Q: One isoleucine stands out on the tryptophan synthase alpha chain from Flavobacteriales: a greasy side chain on a helix, with a glutamate right beside it. A 63-residue minibinder is modelled against that site. What does it meet there?
Target sequence: MNTLDQLFKHKKNNLLAIYFTAGYPKLDDTPKIIKALEKSGSDLIEVGIPYSDPLADGSVIQKTSEQALKNGLTIDVLFQQLASVQPLQTPILLMGYYNQLMKYGLEKFLQNCKKTNVSGLIIPDMPVEIYQEQHQAMFEAYDQKVVFLVTPKTSEERAQKLIDGTTGFVYIVSNSATTGTSNSAYNESFLKRIKEKQLSKPSLVGFGIATATDYQKATKFANGAIIGSAFLKMLGESENLDQAIEQFIYSIKTKEA
Starting binder sequence: MIFKIPDGYEVKIFKIDEDIYAEISKNGKPIAFIPMYPPEKVKNMSEDELADLGWKLYKKWED

The predicted pose of the binder on its target:
Amino acid sequence: MNTLDQLFKHKKNNLLAIYFTAGYPKLDDTPKIIKALEKSGSDLIEVGIPYSDPLADGSVIQKTSEQALKNGLTIDVLFQQLASVQPLQTPILLMGYYNQLMKYGLEKFLQNCKKTNVSGLIIPDMPVEIYQEQHQAMFEAYDQKVVFLVTPKTSEERAQKLIDGTTGFVYIVSNSATTGTSNSAYNESFLKRIKEKQLSKPSLVGFGIATATDYQKATKFANGAIIGSAFLKMLGESENLDQAIEQFIYSIKTKEA
Amino acid sequence: MIFKIPDGYEVKIFKIDEDIYAEISKNGKPIAFIPMYPPEKVKNMSEDELADLGWKLYKKWED
């Protein structure tokens, strides 16, 4: 049984996923961060592959990707680092872009994912139709789940196609805007619409999740939350990663709204 | 439809909802998937015009 399936069978609520950029803050920090996240009680770890043109990412993720590339992070280095942290109990997902993965060699990539116990992939720019028509059999052969994103701008028809095609979890984007205007009423309306669908698949809310309050709110609408930018900002400001990561996870899980 | 380009390249046009993409293959193997915009300019193009544009965009992206 895929480790992501085992997670969702065992824990239905209050899931916490942490996203960070491979090779950031320093090239060799990736294995240390992964181990610290597992020790501190993260349920799921998402590792972003740095890419020079990540249109789907926010500004913090773009800056960390630029630094990781300067540090020398490549896909091969990432797989060496993932091998070095085994064995792990905590599921790992990799986030990468379709053209990036095709240039590396998609089957080679999936093969290495299997060898290093990666549970699945988030590929924001890969249409679900292309996955189903061209790649689904290969993902299944290498035991890799796929995660698709549903946003407030996604039409209802499009959202259903994405939900139907997802084999990992439904990634619910809570906030796609960077404007100074309030998005909380808009995000809550969208989250309510998704909850009303009564999905049979697991779901996690990401983007704009930064505090214990945000995390607790997300778990009212989904099985859990994904925290990325707030965690990356903490990493960039920290001198002792193990202690900082433990304190971050503690602050999210145990602080009251 | 598949559009042949010299040196073993091929371009295939995908239309997914309102979005148009060009898939570039080399010797039968996909190597790039190029989103094509702005939508208002590409929606009225023939598949031959779309393939030519997709190839030109790929060449720029490869650089």

A: The isoleucine is the target's Ile130, with Glu129 and Glu133 close by. The binder sets Phe14, Ile16 and Phe33 against it, while its Asp17 forms salt bridges with the target's Arg158 and Lys161. Structures and binding outcomes alike are computed here, not measured. The starting design is the first running best, and each mutant is compared with whichever design holds that place.

Q: Take the mutant with D7G in a loop, I34V in strand 4 and G54A in helix 2. How does it fare?

A: It is predicted to destabilize the complex strongly, so the running best stays. None of the three original residues has a steady contact with the target, and the mutant has no reliably predicted placement. The contacts therefore don't explain the loss. An indirect effect on the binder's own fold is possible, but no substitution can be singled out.

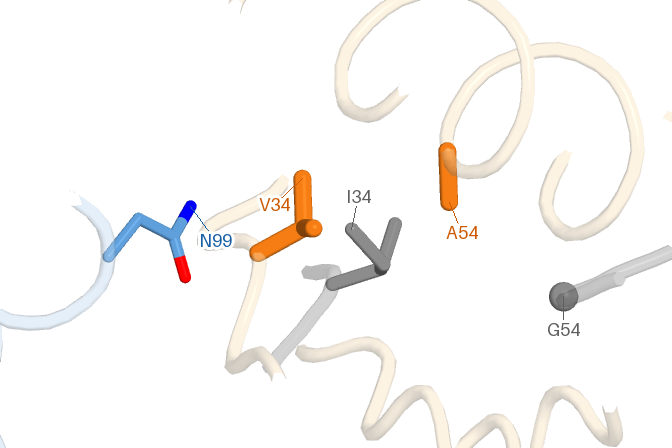
Close-up of I34V and G54A near the target's Asn99, with old side chains gray, new ones orange and target residues blue. In every panel, a dashed line is a polar contact in that particular model; the text counts only contacts that most of the models share.

Q: What about F14M in strand 2 with D17E in the neighbouring loop?

A: This mutant ranks far worse and is dropped. Phe14 packs against the target's Ile130, and Asp17 pairs with Arg158 and Lys161, though it also sits near the like-charged Glu129. Glutamate keeps the negative charge but is longer, which may suit this spot less well. The model gives no dependable pose for the mutant, and the two substitutions can't be separated.

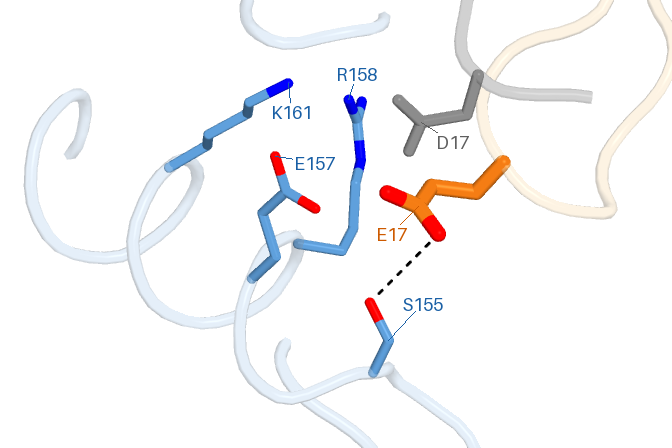
Close-up of D17E with the target's Ser155, Glu157, Arg158 and Lys161.

Q: And E23D in strand 3, combined with I31M and F33Q in strand 4?

A: The combination is expected to reduce affinity, and the running best is unchanged. Phe33 lies against the target's Tyr98, Pro127 and Ile130, and its backbone hydrogen-bonds to Asn99. Glu23 hydrogen-bonds to Gln134, and Ile31 only grazes Met102. Putting polar glutamine where a greasy ring was buried is a plausible cause, but the new pose is uncertain and the other two substitutions may contribute.

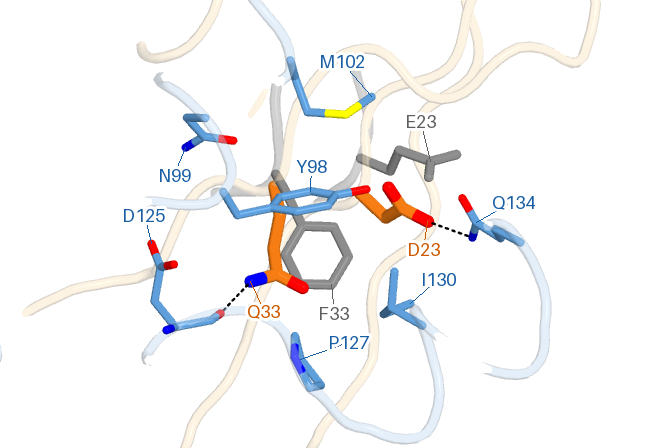
Close-up of F33Q and E23D with the target's Tyr98, Asn99, Met102, Asp125, Pro127, Ile130 and Gln134.

Q: Strand 4 can also carry P30N, A32F and F33Y together. What then?

A: That mutant is predicted to destabilize the complex by a wide margin, so it is not kept. In the running best, Pro30 lightly touches the target's Met102 and Gln134, Ala32 lightly touches Asn99 and Met102, and Phe33 packs as before. Tyrosine at 33 stays aromatic but brings a hydroxyl into a largely greasy contact, a possible penalty. With three changes and no trustworthy pose, the blame stays shared.

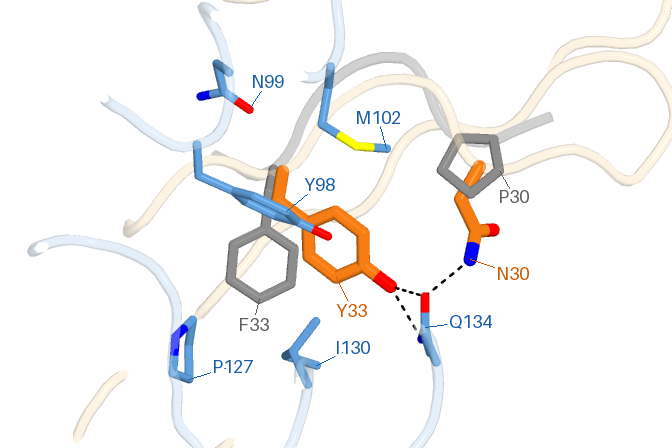
Close-up of F33Y and P30N with the target's Tyr98, Asn99, Met102, Pro127, Ile130 and Gln134.

Q: Now I16Y in strand 2, E23S in strand 3 and P30V in strand 4?

A: The mutant ranks worse, and the starting design remains the running best. Ile16 packs against the target's Pro127 and Ile130, Glu23 holds its hydrogen bond to Gln134, and Pro30 makes a light contact. Tyrosine is much bulkier than isoleucine and may not fit the same space. The prediction doesn't place this mutant with confidence, so that remains a guess about one of three changes.

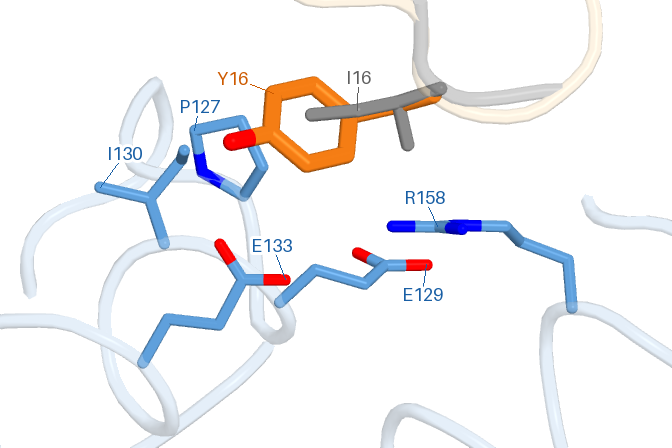
I16Y laid onto the earlier design's pose, with the target's Pro127, Glu129, Ile130, Glu133 and Arg158.

Q: F14M returns in another mutant, this time with D17Q and A32S. The result?

A: A large predicted loss of affinity, and nothing is carried forward. Glutamine has no charge, so it cannot replace Asp17's salt bridges to the target's Arg158 and Lys161, which probably matters. Phe14's packing on Ile130 and Ala32's light touch on Asn99 and Met102 are also altered. No firm pose emerges to show what replaces them.

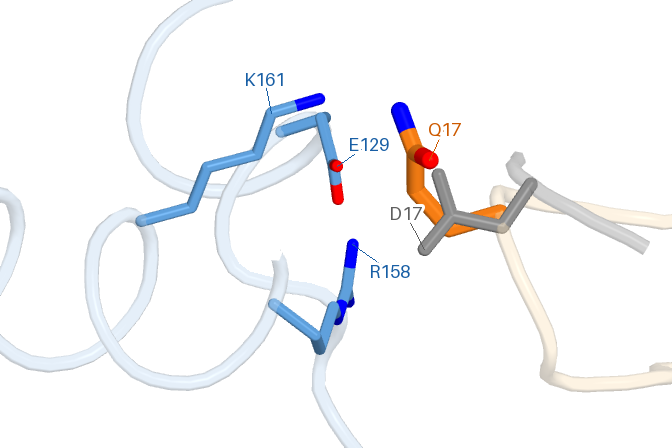
Close-up of D17Q with the target's Glu129, Arg158 and Lys161.

Q: How does Y21L in strand 3 do alongside I31L in strand 4?

A: It ranks far worse, leaving the running best in place. Tyr21 packs against the target's Pro127, whereas Ile31 merely brushes Met102. Leucine is greasy but lacks the aromatic ring, so losing Tyr21's flat face against proline may be the costlier change. The mutant's placement is unclear, and neither substitution is tested alone.

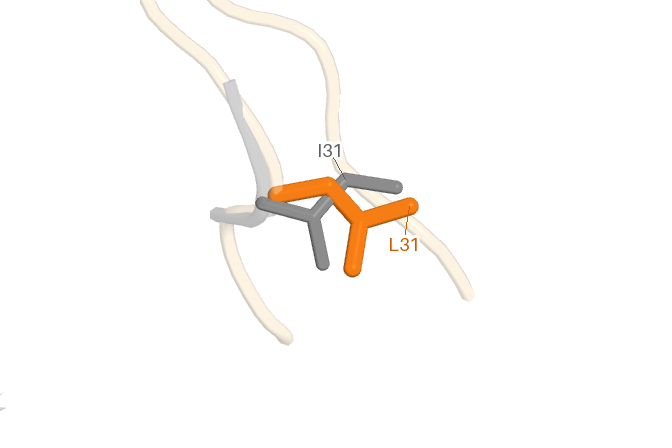
I31L laid onto the earlier design's pose, with no target residue close enough to be drawn.

Q: Consider F14H in strand 2 with A32F in strand 4.

A: This mutant is expected to enhance affinity and becomes the running best, carrying both substitutions forward. His14 still packs on the target's Ile130, as Phe14 did. Phe32 now packs on Asn99, where Ala32 had only a slight touch. The larger side chain at 32 is a likely contributor, though the pair is not separated. A32F also appeared in the losing mutant with P30N and F33Y, so its company seems to matter.

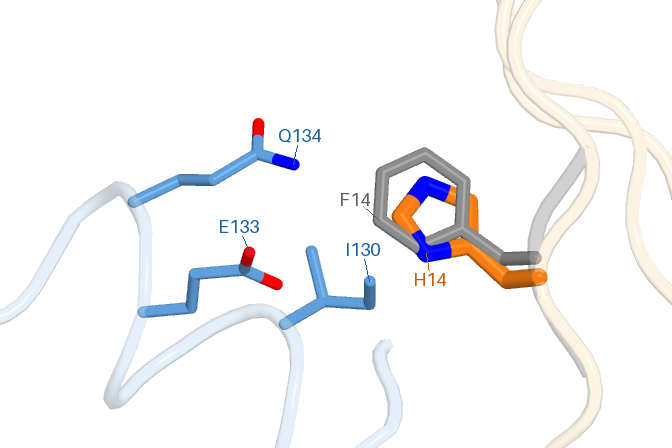
Close-up of F14H with the target's Ile130, Glu133 and Gln134.

Q: On that background, what do D17N and P30V do?

A: They are predicted to destabilize the complex, and neither is kept. Here the pose is clear enough to read: Asn17 still packs on the target's Arg158, but the salt bridges to Arg158 and Lys161 are gone. Val30 packs on Met102, a firmer contact than Pro30 had there. The lost charge pairing plausibly outweighs that gain.

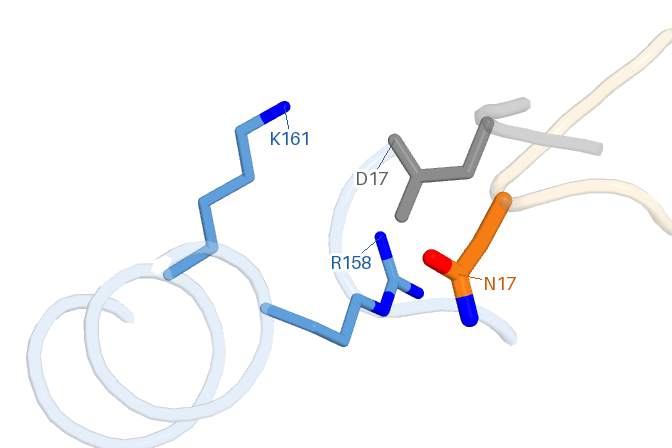
Close-up of D17N with the target's Arg158 and Lys161.

Q: And I16V in strand 2 with F32Y in strand 4?

A: The mutant ranks far worse, so Ile16 and Phe32 stay. Ile16 now packs on the target's Glu129 as well as Pro127 and Ile130, and Phe32 packs on Asn99. Valine is smaller than isoleucine and may fill the contact less completely, while tyrosine adds a polar group at 32. Without a confident pose, their shares of the loss are unknown.

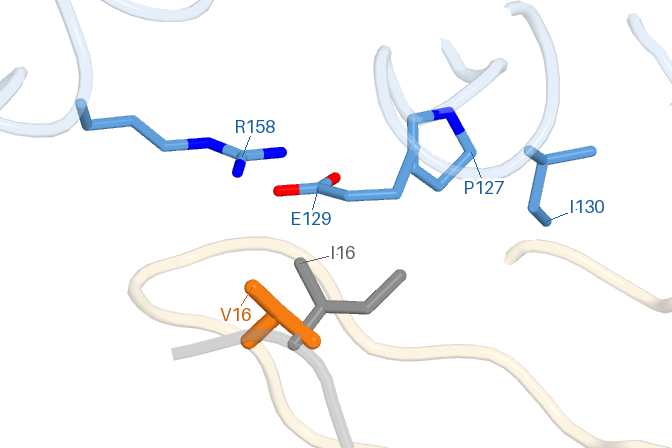
Close-up of I16V with the target's Pro127, Glu129, Ile130 and Arg158.

Q: Next come E23N in strand 3, F33L in strand 4 and W61Y in helix 2.

A: Together they are expected to enhance affinity, and all three join the running best. Asn23 keeps the hydrogen bond to the target's Gln134. Leu33 keeps the packing on Tyr98, Pro127 and Ile130 and the backbone hydrogen bond to Asn99, which suggests that this spot needs a greasy side chain more than a ring. Tyr61 loses Trp61's packing on Lys103, and Ile16 loses its packing on Ile130, but Pro30 now packs on Gln134. The contacts don't show which change drives the gain.

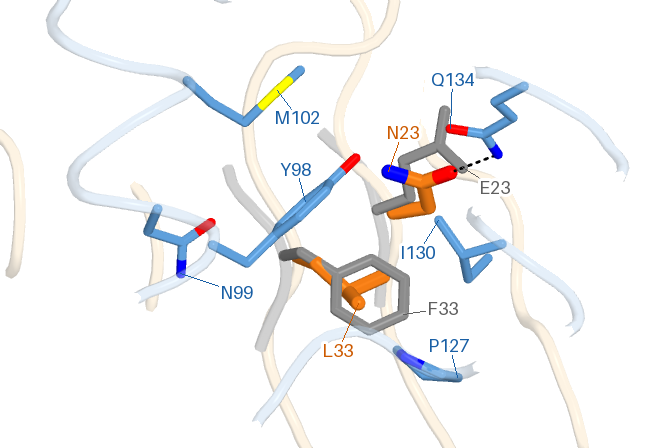
Close-up of F33L and E23N with the target's Tyr98, Asn99, Met102, Pro127, Ile130 and Gln134.

Q: What follows from K12R in strand 2, P35K in strand 4 and Y37E in a loop?

A: The mutant ranks better and becomes the running best with all three substitutions. Arg12 keeps the salt bridge that Lys12 made with the target's Glu133, as another positively charged side chain can. Lys35 and Glu37, like the residues they replace, have no steady target contact. Elsewhere, Pro30 adds packing on His135 and Tyr61's side chain hydrogen-bonds to the backbone of Asn99. Those additions may help, but they can't be traced to one substitution.

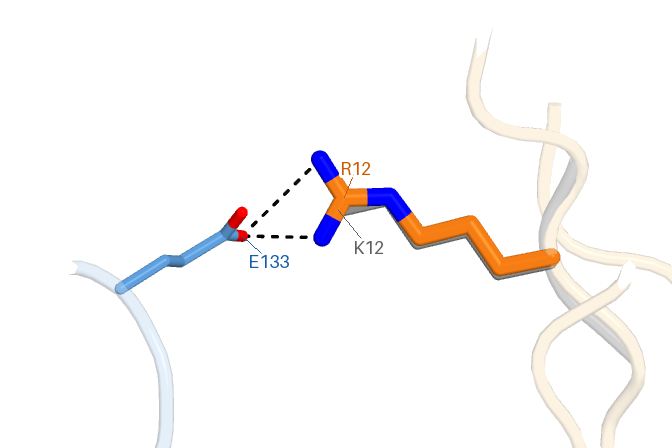
Close-up of K12R with the target's Glu133.

Q: S25F in strand 3 and M36L in a loop?

A: This pair is predicted to stabilize the complex, and both substitutions are carried forward. The direct contacts offer little explanation: Phe25 only skims the target's Gln134, and Leu36 touches nothing steadily. Pro30 gains packing on Met102, yet Arg12 loses its salt bridge with Glu133. That bridge is evidently not essential to the predicted gain.

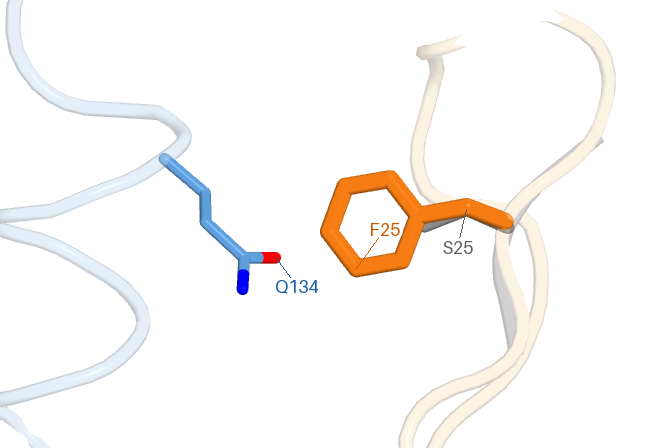
Close-up of S25F with the target's Gln134.

Q: Does R12K in strand 2 with N23Q in strand 3 shift anything?

A: Its rank is about level with the running best, which is retained. Lys12 regains the salt bridge with the target's Glu133, and Gln23 hydrogen-bonds to both Tyr98 and Gln134. In exchange, Pro30 no longer packs on Gln134 or His135, and Leu33 no longer packs on Ile130. The polar gains and packing losses may roughly cancel.

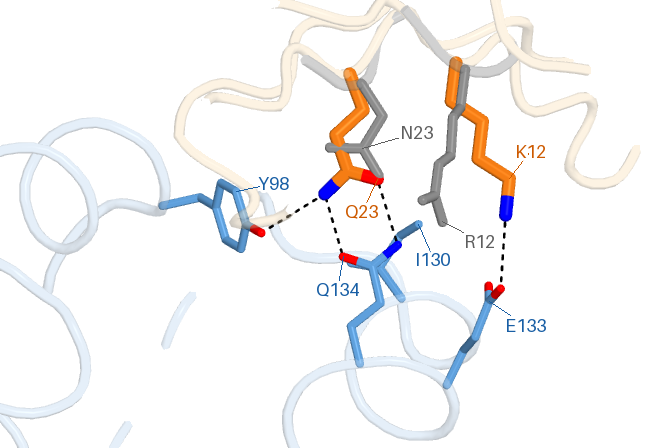
Close-up of N23Q and R12K with the target's Tyr98, Ile130, Glu133 and Gln134.

Q: What if D17L in the loop is joined by F25Q in strand 3?

A: The mutant is expected to reduce affinity and is set aside. Leu17 packs on the target's Arg158 but, being uncharged, cannot form salt bridges with it or Lys161. Gln25 makes the same faint contact with Gln134 as Phe25. The lost charge at 17 is the likelier cause, though F25Q isn't ruled out.

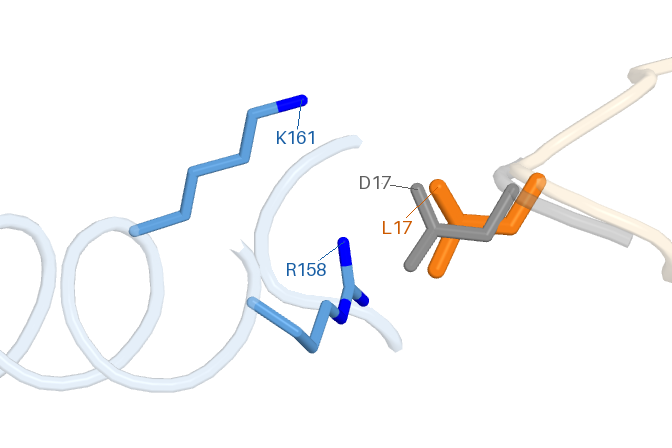
Close-up of D17L with the target's Arg158 and Lys161.

Q: And F3Y in strand 1 with K56E in helix 2?

A: No real change in predicted affinity, so the running best stands. Neither position has a steady target contact before or after substitution, which fits a neutral result.

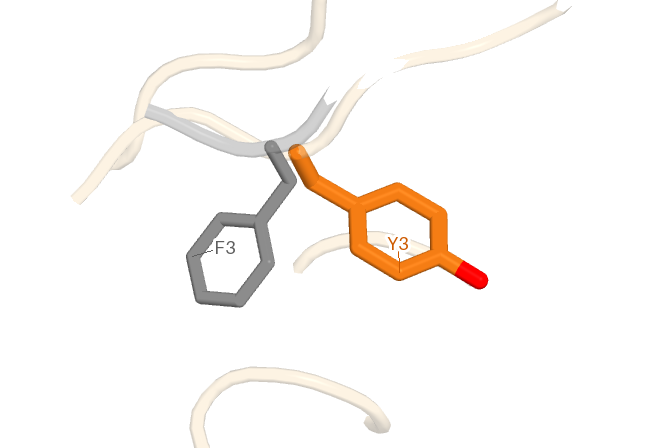
Close-up of F3Y, with no target residue close enough to be drawn.

Q: Which design is the overall best, and how does it compare with the start?

A: It is the mutant that gained S25F and M36L, on top of F14H, A32F, E23N, F33L, W61Y, K12R, P35K and Y37E. It ranks far better than the starting design, and its interface is confidently predicted.
Final binder sequence: MIFKIPDGYEVRIHKIDEDIYANIFKNGKPIFLIKLEPPEKVKNMSEDELADLGWKLYKKYED

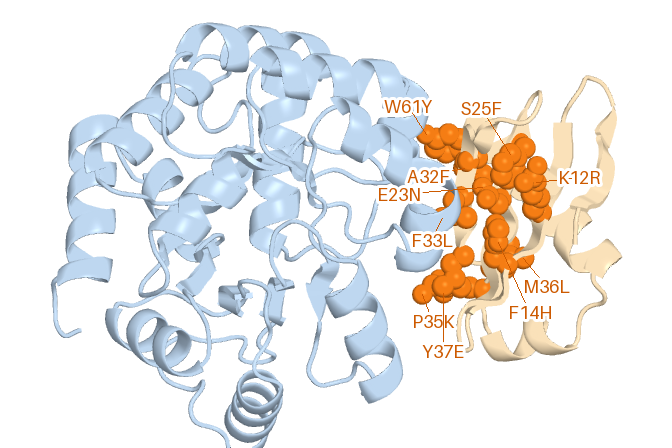
The whole final complex, with the target pale blue, the binder pale orange and the side chains that differ from the start shown as orange spheres.

Q: What, then, does this target want from a binder?

A: The predictions favor a greasy core with charge at its edge. Around the target's Pro127 and Ile130, they favor isoleucine at 16, tyrosine at 21 and a greasy side chain at 33, where leucine serves as well as phenylalanine in contacts. Valine or tyrosine at 16, leucine at 21, and glutamine or tyrosine at 33 all appear in losing mutants, always in company. At 14, histidine keeps the contact with Ile130, while both mutants with methionine lose.

Aspartate at 17 has the steadiest case: it faces Arg158 and Lys161, and every mutant with glutamate, glutamine, asparagine or leucine there ranks worse, though never as a lone change. Near Asn99, phenylalanine at 32 and tyrosine at 61 suit the final design. Proline at 30 packs on Met102, Gln134 and His135, and mutants replacing it with asparagine or valine lose. At 23, asparagine or glutamine can hydrogen-bond to Gln134, while the mutants with aspartate or serine rank worse. A positive side chain at 12 can reach Glu133, but that bridge looks optional.

What to avoid, then, is removing the charge at 17 or putting polar groups into the greasy contact at 33. Because substitutions came in groups, these are leanings, not isolated effects, and whether any of these designs truly binds remains unknown.